# A nanobody against a Cytophagales response regulator receiver protein

The target is a response regulator receiver protein from Cytophagales: MADDTRSIWLVDDDEDDLHLIQAAFFRAAPDLAIKALQDGDEVLAQLLSSPELPSLIMLDLNMTRTGGFQVLEAVRSDERYRQLPIVVLTTSTNPADQSRSKSLGASDFYSKPDHFDALTQLCKQLVRHWLSKQVD

The starting nanobody, numbered sequentially along its chain: QVQLVESGGGLVQPGGSLRLSCAASRSIAGAILDGWYRQAPGKERESVASHLLGGLIDYADSVKGRFTISRDNAKNTVYLQMNSLKPEDTAVYYCTTLYPGAEYASWGQGTQVTVSS

Predicted structure:
């Protein structure tokens, strides 16, 4: 039985959003390990010091110390993390932010849903797509 | 770190009621989530009812109107009042909490609820 690390990192400096997203992923996959980072500055340092990579990073764009675009650029500049799934989840609905995220190497882009049910459905979709393993 | 101990499970006839309790070894007031999950034989563990931060309460569709979650922060205890029980509610019921900074939720050992005529 192959058993990859089922872990997600959530990077968002809004504590309320961070907690709601964490709860939504927990409802979608209750056995999931979740690391919450409130400071974009921590992301690359945490990757470099971690013995295992997360299966997915959920990244907000609008953070006060180090914004999500800077985080994307920094992580993607290291070849070790070129294939690491990074999905943007942000309040922005600006098409320019979506285009810039893609050009900087984001794996996908979503605007934050405004209801917990919608957030949970998105998290189920993300778990299915990024954290699922097919066993034959 | 936190110990969760469920109680109140048992055998009950369809249409009956049970009240589950979950005693936590530390304060639940700061938890991101506290609540109840269940697992029937051969099925995946599923959400039943949870308190979220900000006063939100989340129920599975299958239990809305029949189950009520509540808590007593002074006693560090979470409750699940289960009314109008159906055979489909038969499962092991687990208490869970998720705290800020924790990578994993904490889980109780579970309490069996059996609804059978």
């Amino acid at each position: 039985m192959a058993d990859d690390t089922r872990s997600i990192w959530l990077v968002d400096d809004d504590e309320d959003d961070l907690h709601l997203i964490q709860a939504a992923f927990f409802r979608a996959a209750p056995d999931l390990a979740i690391k919450a980072l409130q400071d974009g500055d921590e992301v690359l340092a945490q990757l470099l010091s971690s013995p295992e990579l997360p299966s997915l990073i959920m990244l907000d764009l609008n953070m006060t110390r180090t914004g999500g675009f800077q985080v994307l650029e920094a992580v993607r500049s290291d070849e070790r993390y070129r294939q690491l799934p990074i999905v943007v989840l942000t309040t922005s609905t600006n098409p320019a932010d979506q285009s810039r995220s893609k050009s900087l190497g984001a794996s996908d882009f979503y605007s934050k849903p405004d209801h917990f049910d919608a957030l949970t459905q998105l998290c189920k979709q993300l778990v299915r797509h990024w954290l699922s393993k097919q066993v034959d | 770190q936190v110990q969760l101990v469920e109680s109140g499970g048992g055998l009950v006839q369809p249409g009956g009621s049970l009240r589950l309790s979950c005693a936590a070894s530390r304060s639940i007031a700061g938890a991101i989530l506290d609540g109840w999950y269940r697992q029937a034989p051969g099925k995946e563990r599923e959400s039943v009812a949870s308190h979220l931060l900000g006063g939100l309460i989340d129920y599975a569709d299958s239990v809305k109107g029949r189950f009520t979650i509540s808590r007593d922060n002074a006693k560090n205890t979470v409750y699940l009042q289960m009314n109008s029980l159906k055979p489909e509610d038969t499962a092991v019921y687990y208490c869970t909490t998720l705290y800020p900074g924790a990578e994993y939720a904490s889980w109780g050992q579970g309490t069996q609820v059996t609804v059978s005529s």

All structures and binding effects here are predictions, not measurements, and may be mistaken.

## Tyrosine 104 to phenylalanine

This CDR3 change leaves computed binding about level. Both rings lie against the target's Ala33, and phenylalanine also reaches Thr5, so the hydroxyl seems dispensable. Tyrosine stays.

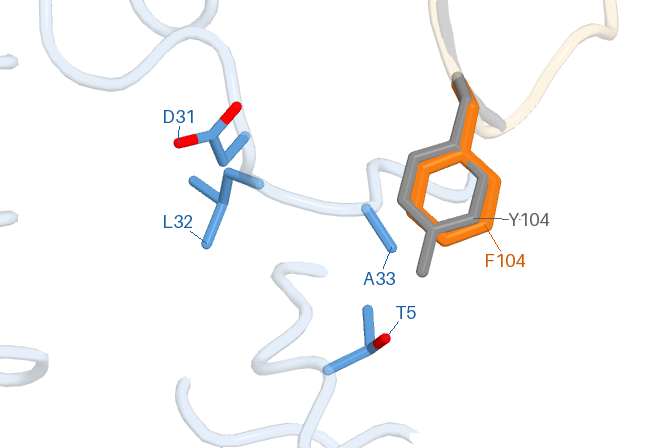
Tyrosine 104 (gray) to phenylalanine (orange), with target Thr5, Leu32 and Ala33 in blue. Throughout, dashed lines are the polar contacts of just the one model drawn; some don't hold up in repeat predictions, and the text doesn't count them.

## Leucine 52 to isoleucine

This CDR2 change is predicted to strengthen binding. Either isomer packs against the target's Phe116, but neighboring Leu53 now also meets target Leu20. Branching nearer the backbone may settle the loop against the helices. This mutant becomes the parent sequence.

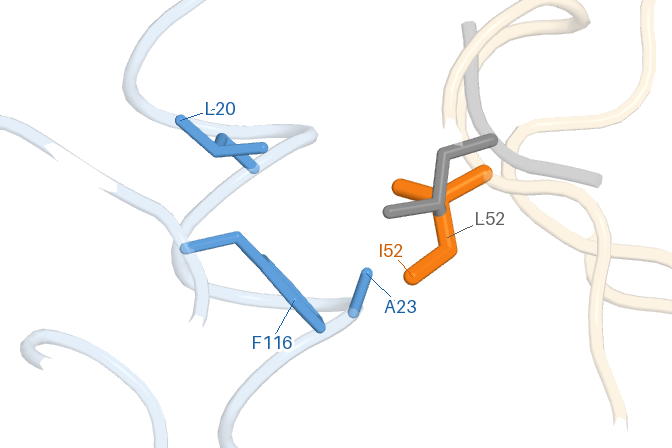
Leucine 52 to isoleucine, with target Leu20, Ala23 and Phe116.

## Isoleucine 32 to glutamine, leucine 98 to histidine

Computed binding goes down sharply with these CDR1 and CDR3 changes. In the parent sequence, Ile32 rests on the target's His19 and Leu98 on its Gln22; the mutant cannot be placed reliably. Losing hydrophobic cover over that helix is a plausible cause, though either change could be responsible. Both are dropped.

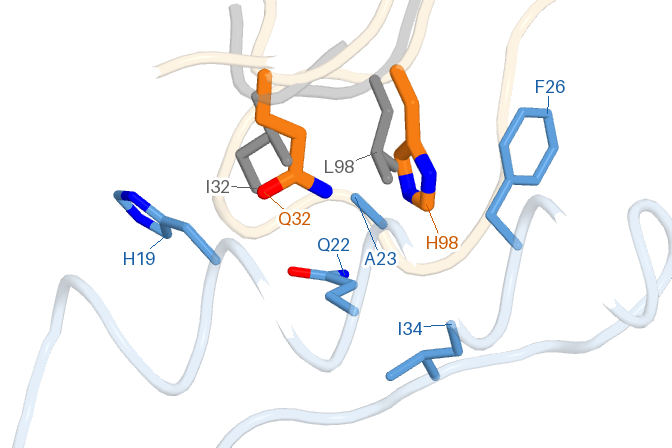
Isoleucine 32 to glutamine and leucine 98 to histidine, with target His19, Gln22 and Phe26.

## Isoleucine 52 to leucine, threonine 96 to serine

Together, these CDR2 and CDR3 changes are expected to reduce affinity. They still touch target Phe116 and Phe26, respectively, but the nanobody loses packing on Leu20, Pro100's contact with target His19, and Ala102's backbone hydrogen bond to target Gln22. Undoing the earlier gain at 52 could explain this, leaving serine's share unknown. Neither is kept.

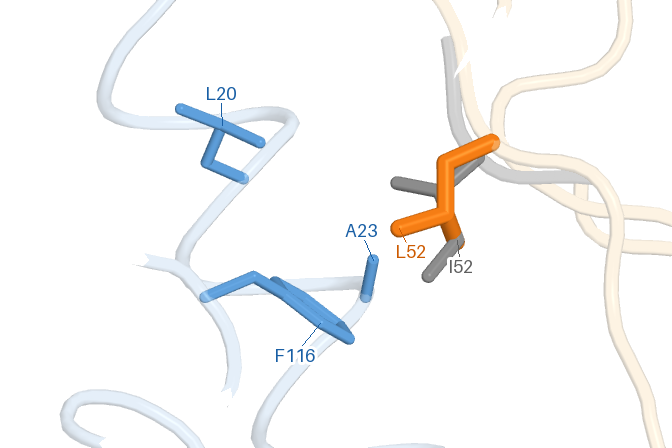
Isoleucine 52 to leucine, with target Leu20, Ala23 and Phe116.

## Leucine 53 to threonine

Computed binding goes up with this CDR2 change. Threonine touches the target's His19 and Leu20 just as leucine does, so the contacts offer no explanation. A smaller, partly polar residue may better suit this acidic end of the helix. The parent sequence now includes Thr53.

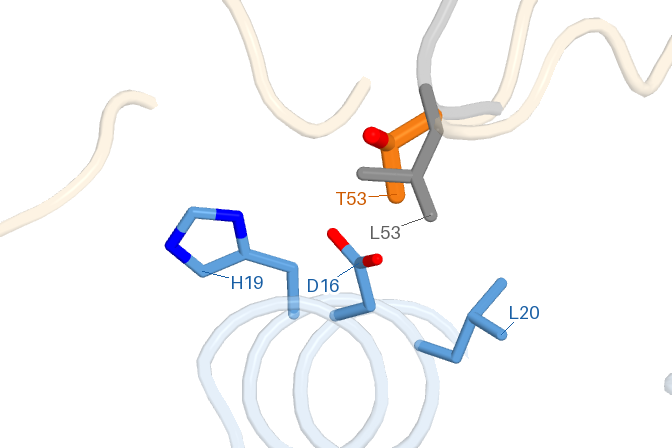
Leucine 53 to threonine, with target Asp16, His19 and Leu20.

## Isoleucine 32 to valine, threonine 96 to leucine

This mutant is expected to have much the same affinity. The shorter Val32 keeps target His19 but loses Ala23, while Leu96 stays on target Phe26. New CDR3 backbone hydrogen bonds to target Gln22 may offset the loss of Glu103's salt bridge to target Lys35. The parent sequence stands.

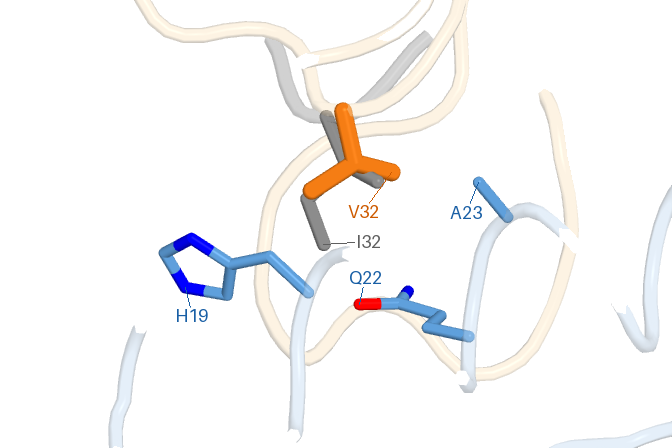
Isoleucine 32 to valine, with target His19, Gln22 and Ala23.

## Alanine 102 to glutamine

Predicted binding hardly moves with this CDR3 change. Residue 102 hydrogen-bonds to the target's Gln22 through its backbone, which glutamine supplies equally well, and the longer side chain finds no partner. Alanine remains.

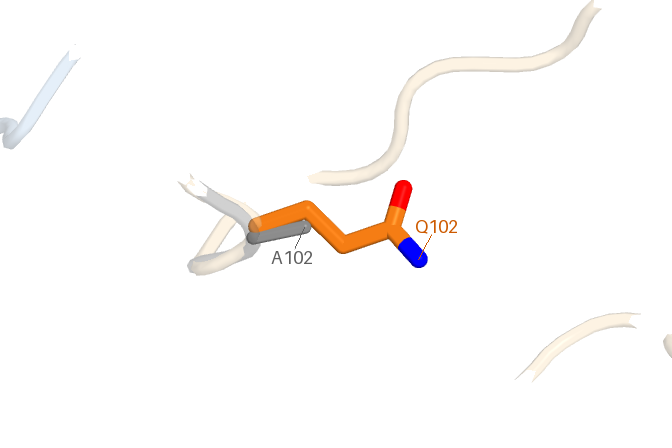
Alanine 102 to glutamine, with no target residue near enough to show.

## Isoleucine 32 to valine, tyrosine 104 to phenylalanine

Combining these changes leaves computed binding essentially unchanged. Here valine retains both target His19 and Ala23, while phenylalanine keeps target Leu32 and Ala33 and adds Thr5. Both preserve the original packing character, and neither is adopted.

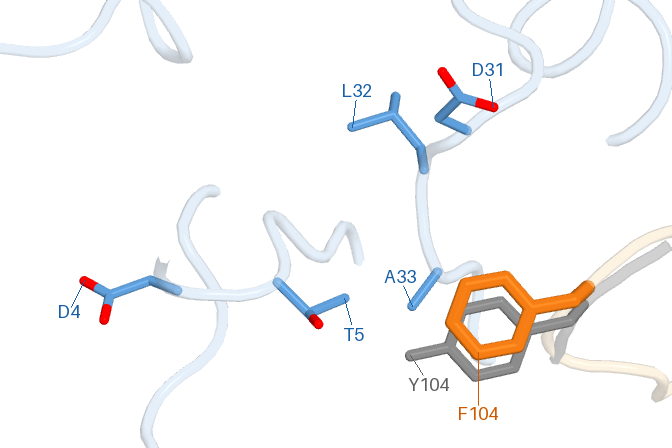
Tyrosine 104 to phenylalanine, with target Thr5, Leu32 and Ala33.

## Threonine 96 to leucine

On its own, this change is predicted to be neutral. Both residues pack against the target's Phe26, suggesting that the ring needs neither threonine's hydroxyl nor extra bulk here. Threonine stays.

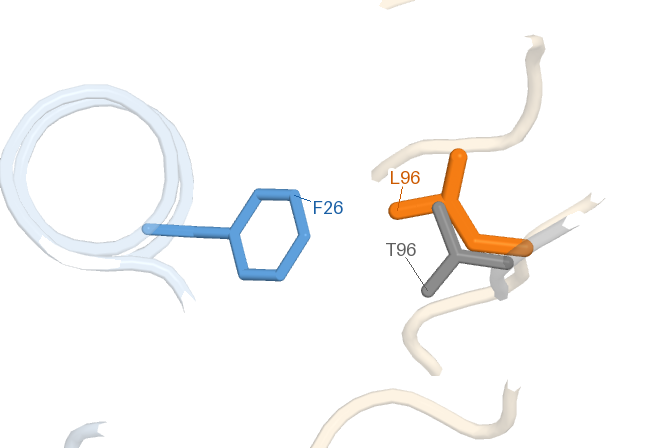
Threonine 96 to leucine, beside target Phe26.

## Glutamate 103 to alanine

Affinity is expected to hold steady after this CDR3 change. Alanine gives up the salt bridge to target Lys35 and the packing on Ile34 and Lys35, but keeps the backbone-to-backbone hydrogen bond with Ile34. The side chain apparently adds little, as is common for exposed ion pairs. The parent sequence keeps glutamate.

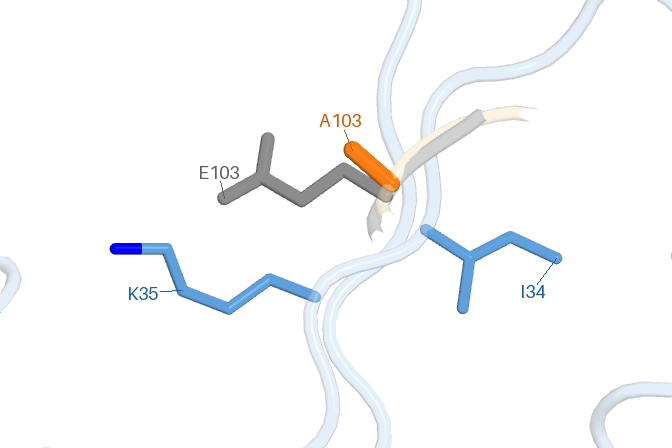
Glutamate 103 to alanine, with target Ile34 and Lys35.

## Isoleucine 32 to proline

This CDR1 change is predicted to weaken binding. Proline keeps target His19 but trades Ala23 for Gln22, and the nanobody's Pro100 slips off His19. Since one valine mutant loses Ala23 without penalty, proline's constrained backbone is the likelier culprit. Isoleucine is retained.

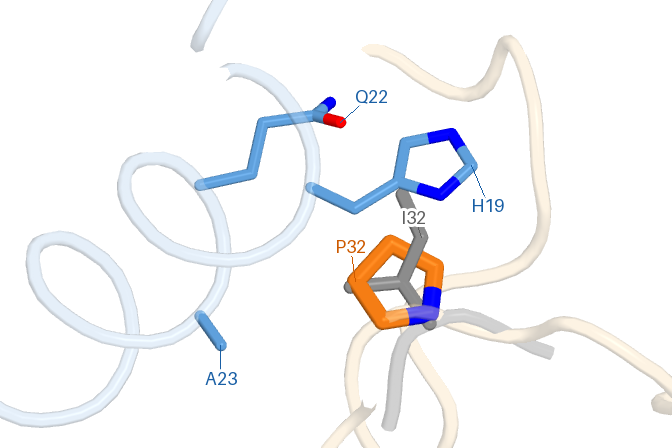
Isoleucine 32 to proline, with target His19, Gln22 and Ala23.

## Glycine 54 to arginine

Computed binding stays about the same with this CDR2 change. Glycine has no persistent contact, whereas arginine leans on target Leu20 but forms no salt bridge with the nearby aspartates. The added contact seems to buy little, and glycine remains.

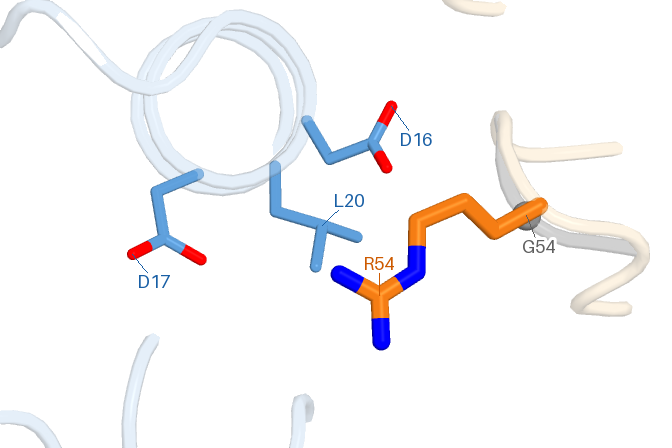
Glycine 54 to arginine, with target Asp16, Asp17 and Leu20.

## Aspartate 34 to valine, alanine 105 to glycine

These CDR1 and CDR3 changes are expected to enhance affinity. Neither aspartate nor valine at 34 holds a lasting target contact, and Gly105 only grazes the target's Phe26, where alanine packs against it. Meanwhile, the nanobody's Asp58 gains packing on target Arg27 and Phe116. The benefit may be indirect, through removing a charge or loosening CDR3, and cannot be assigned to either change. Both enter the parent sequence.

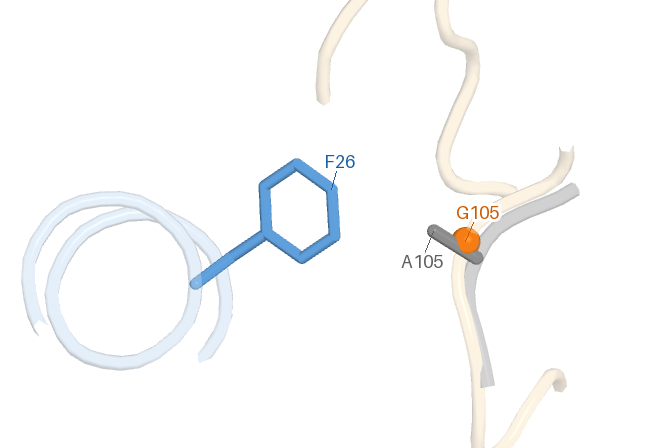
Alanine 105 to glycine, beside target Phe26.

## Leucine 98 to tyrosine, tyrosine 104 to leucine

Predicted binding is little altered by this CDR3 pair. Tyr98 keeps leucine's packing on target Gln22 and Phe26, adds a hydrogen bond to Gln22 and reaches Ile34. However, Leu104 lets go of target Leu32, and the nanobody loses Asp58's packing and Ala102's hydrogen bond. Gains and losses may cancel; neither change is kept.

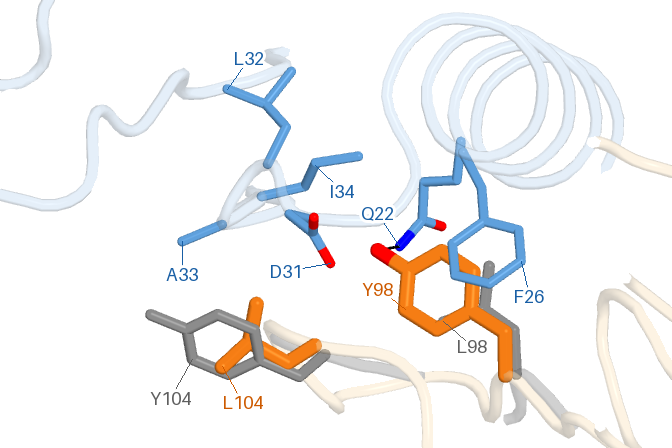
Leucine 98 to tyrosine and tyrosine 104 to leucine, with target Gln22, Phe26, Ala33 and Ile34.

## Isoleucine 52 to valine, leucine 98 to serine

Computed binding goes down steeply for this mutant. Val52 still meets target Phe116. Ser98 touches target Phe26 but swaps packing on Gln22 for a hydrogen bond, and Glu103 loses its side-chain contacts. Given the earlier histidine mutant, position 98 may need a large hydrophobic surface, though valine could share the blame. Both changes are discarded.

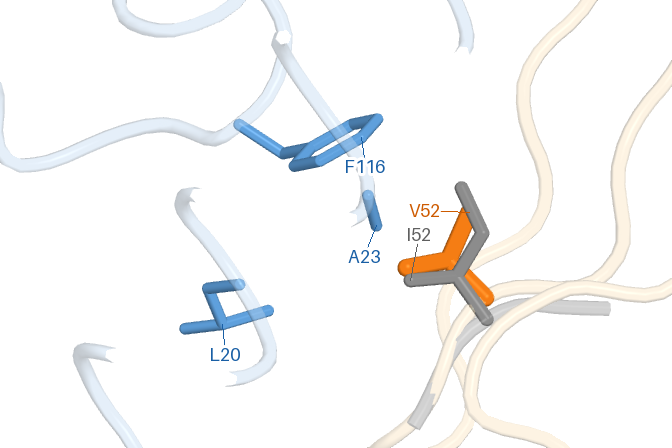
Isoleucine 52 to valine, with target Leu20, Ala23 and Phe116.

## What the predictions favor

The best design carries Val34, Ile52, Thr53 and Gly105. It has a confidently modelled interface and is predicted to bind far more strongly than the starting nanobody: QVQLVESGGGLVQPGGSLRLSCAASRSIAGAILVGWYRQAPGKERESVASHITGGLIDYADSVKGRFTISRDNAKNTVYLQMNSLKPEDTAVYYCTTLYPGAEYGSWGQGTQVTVSS

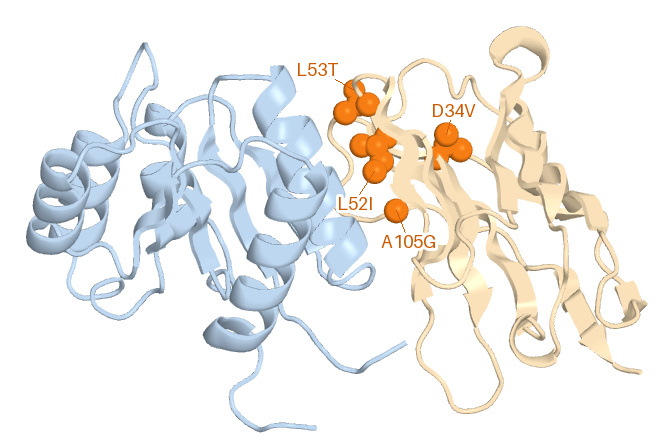
The final complex, with the target pale blue, the nanobody pale orange and the changed side chains as orange spheres.

The predictions favor largely hydrophobic cover for the target's Phe26, supplied by the nanobody's Leu33, Tyr37, Thr96, Leu98 and Trp107. At 98, leucine serves and tyrosine appears tolerated. Target His19 and Ala23 suit isoleucine or valine at 32, with threonine preferred to leucine at 53. Against target Phe116, isoleucine is favored at 52, while the nanobody's Asp58 pairs with target Arg27 despite lying near the like-charged Asp117.

The nanobody's residues 102 and 103 form backbone hydrogen bonds to target Gln22 and Ile34, and their side chains appear flexible in identity, as does 104. Val34 and Gly105 are supported only as a pair. The models argue against proline at 32 and, less certainly because they appear only in double mutants, against glutamine at 32, histidine or serine at 98, and valine at 52.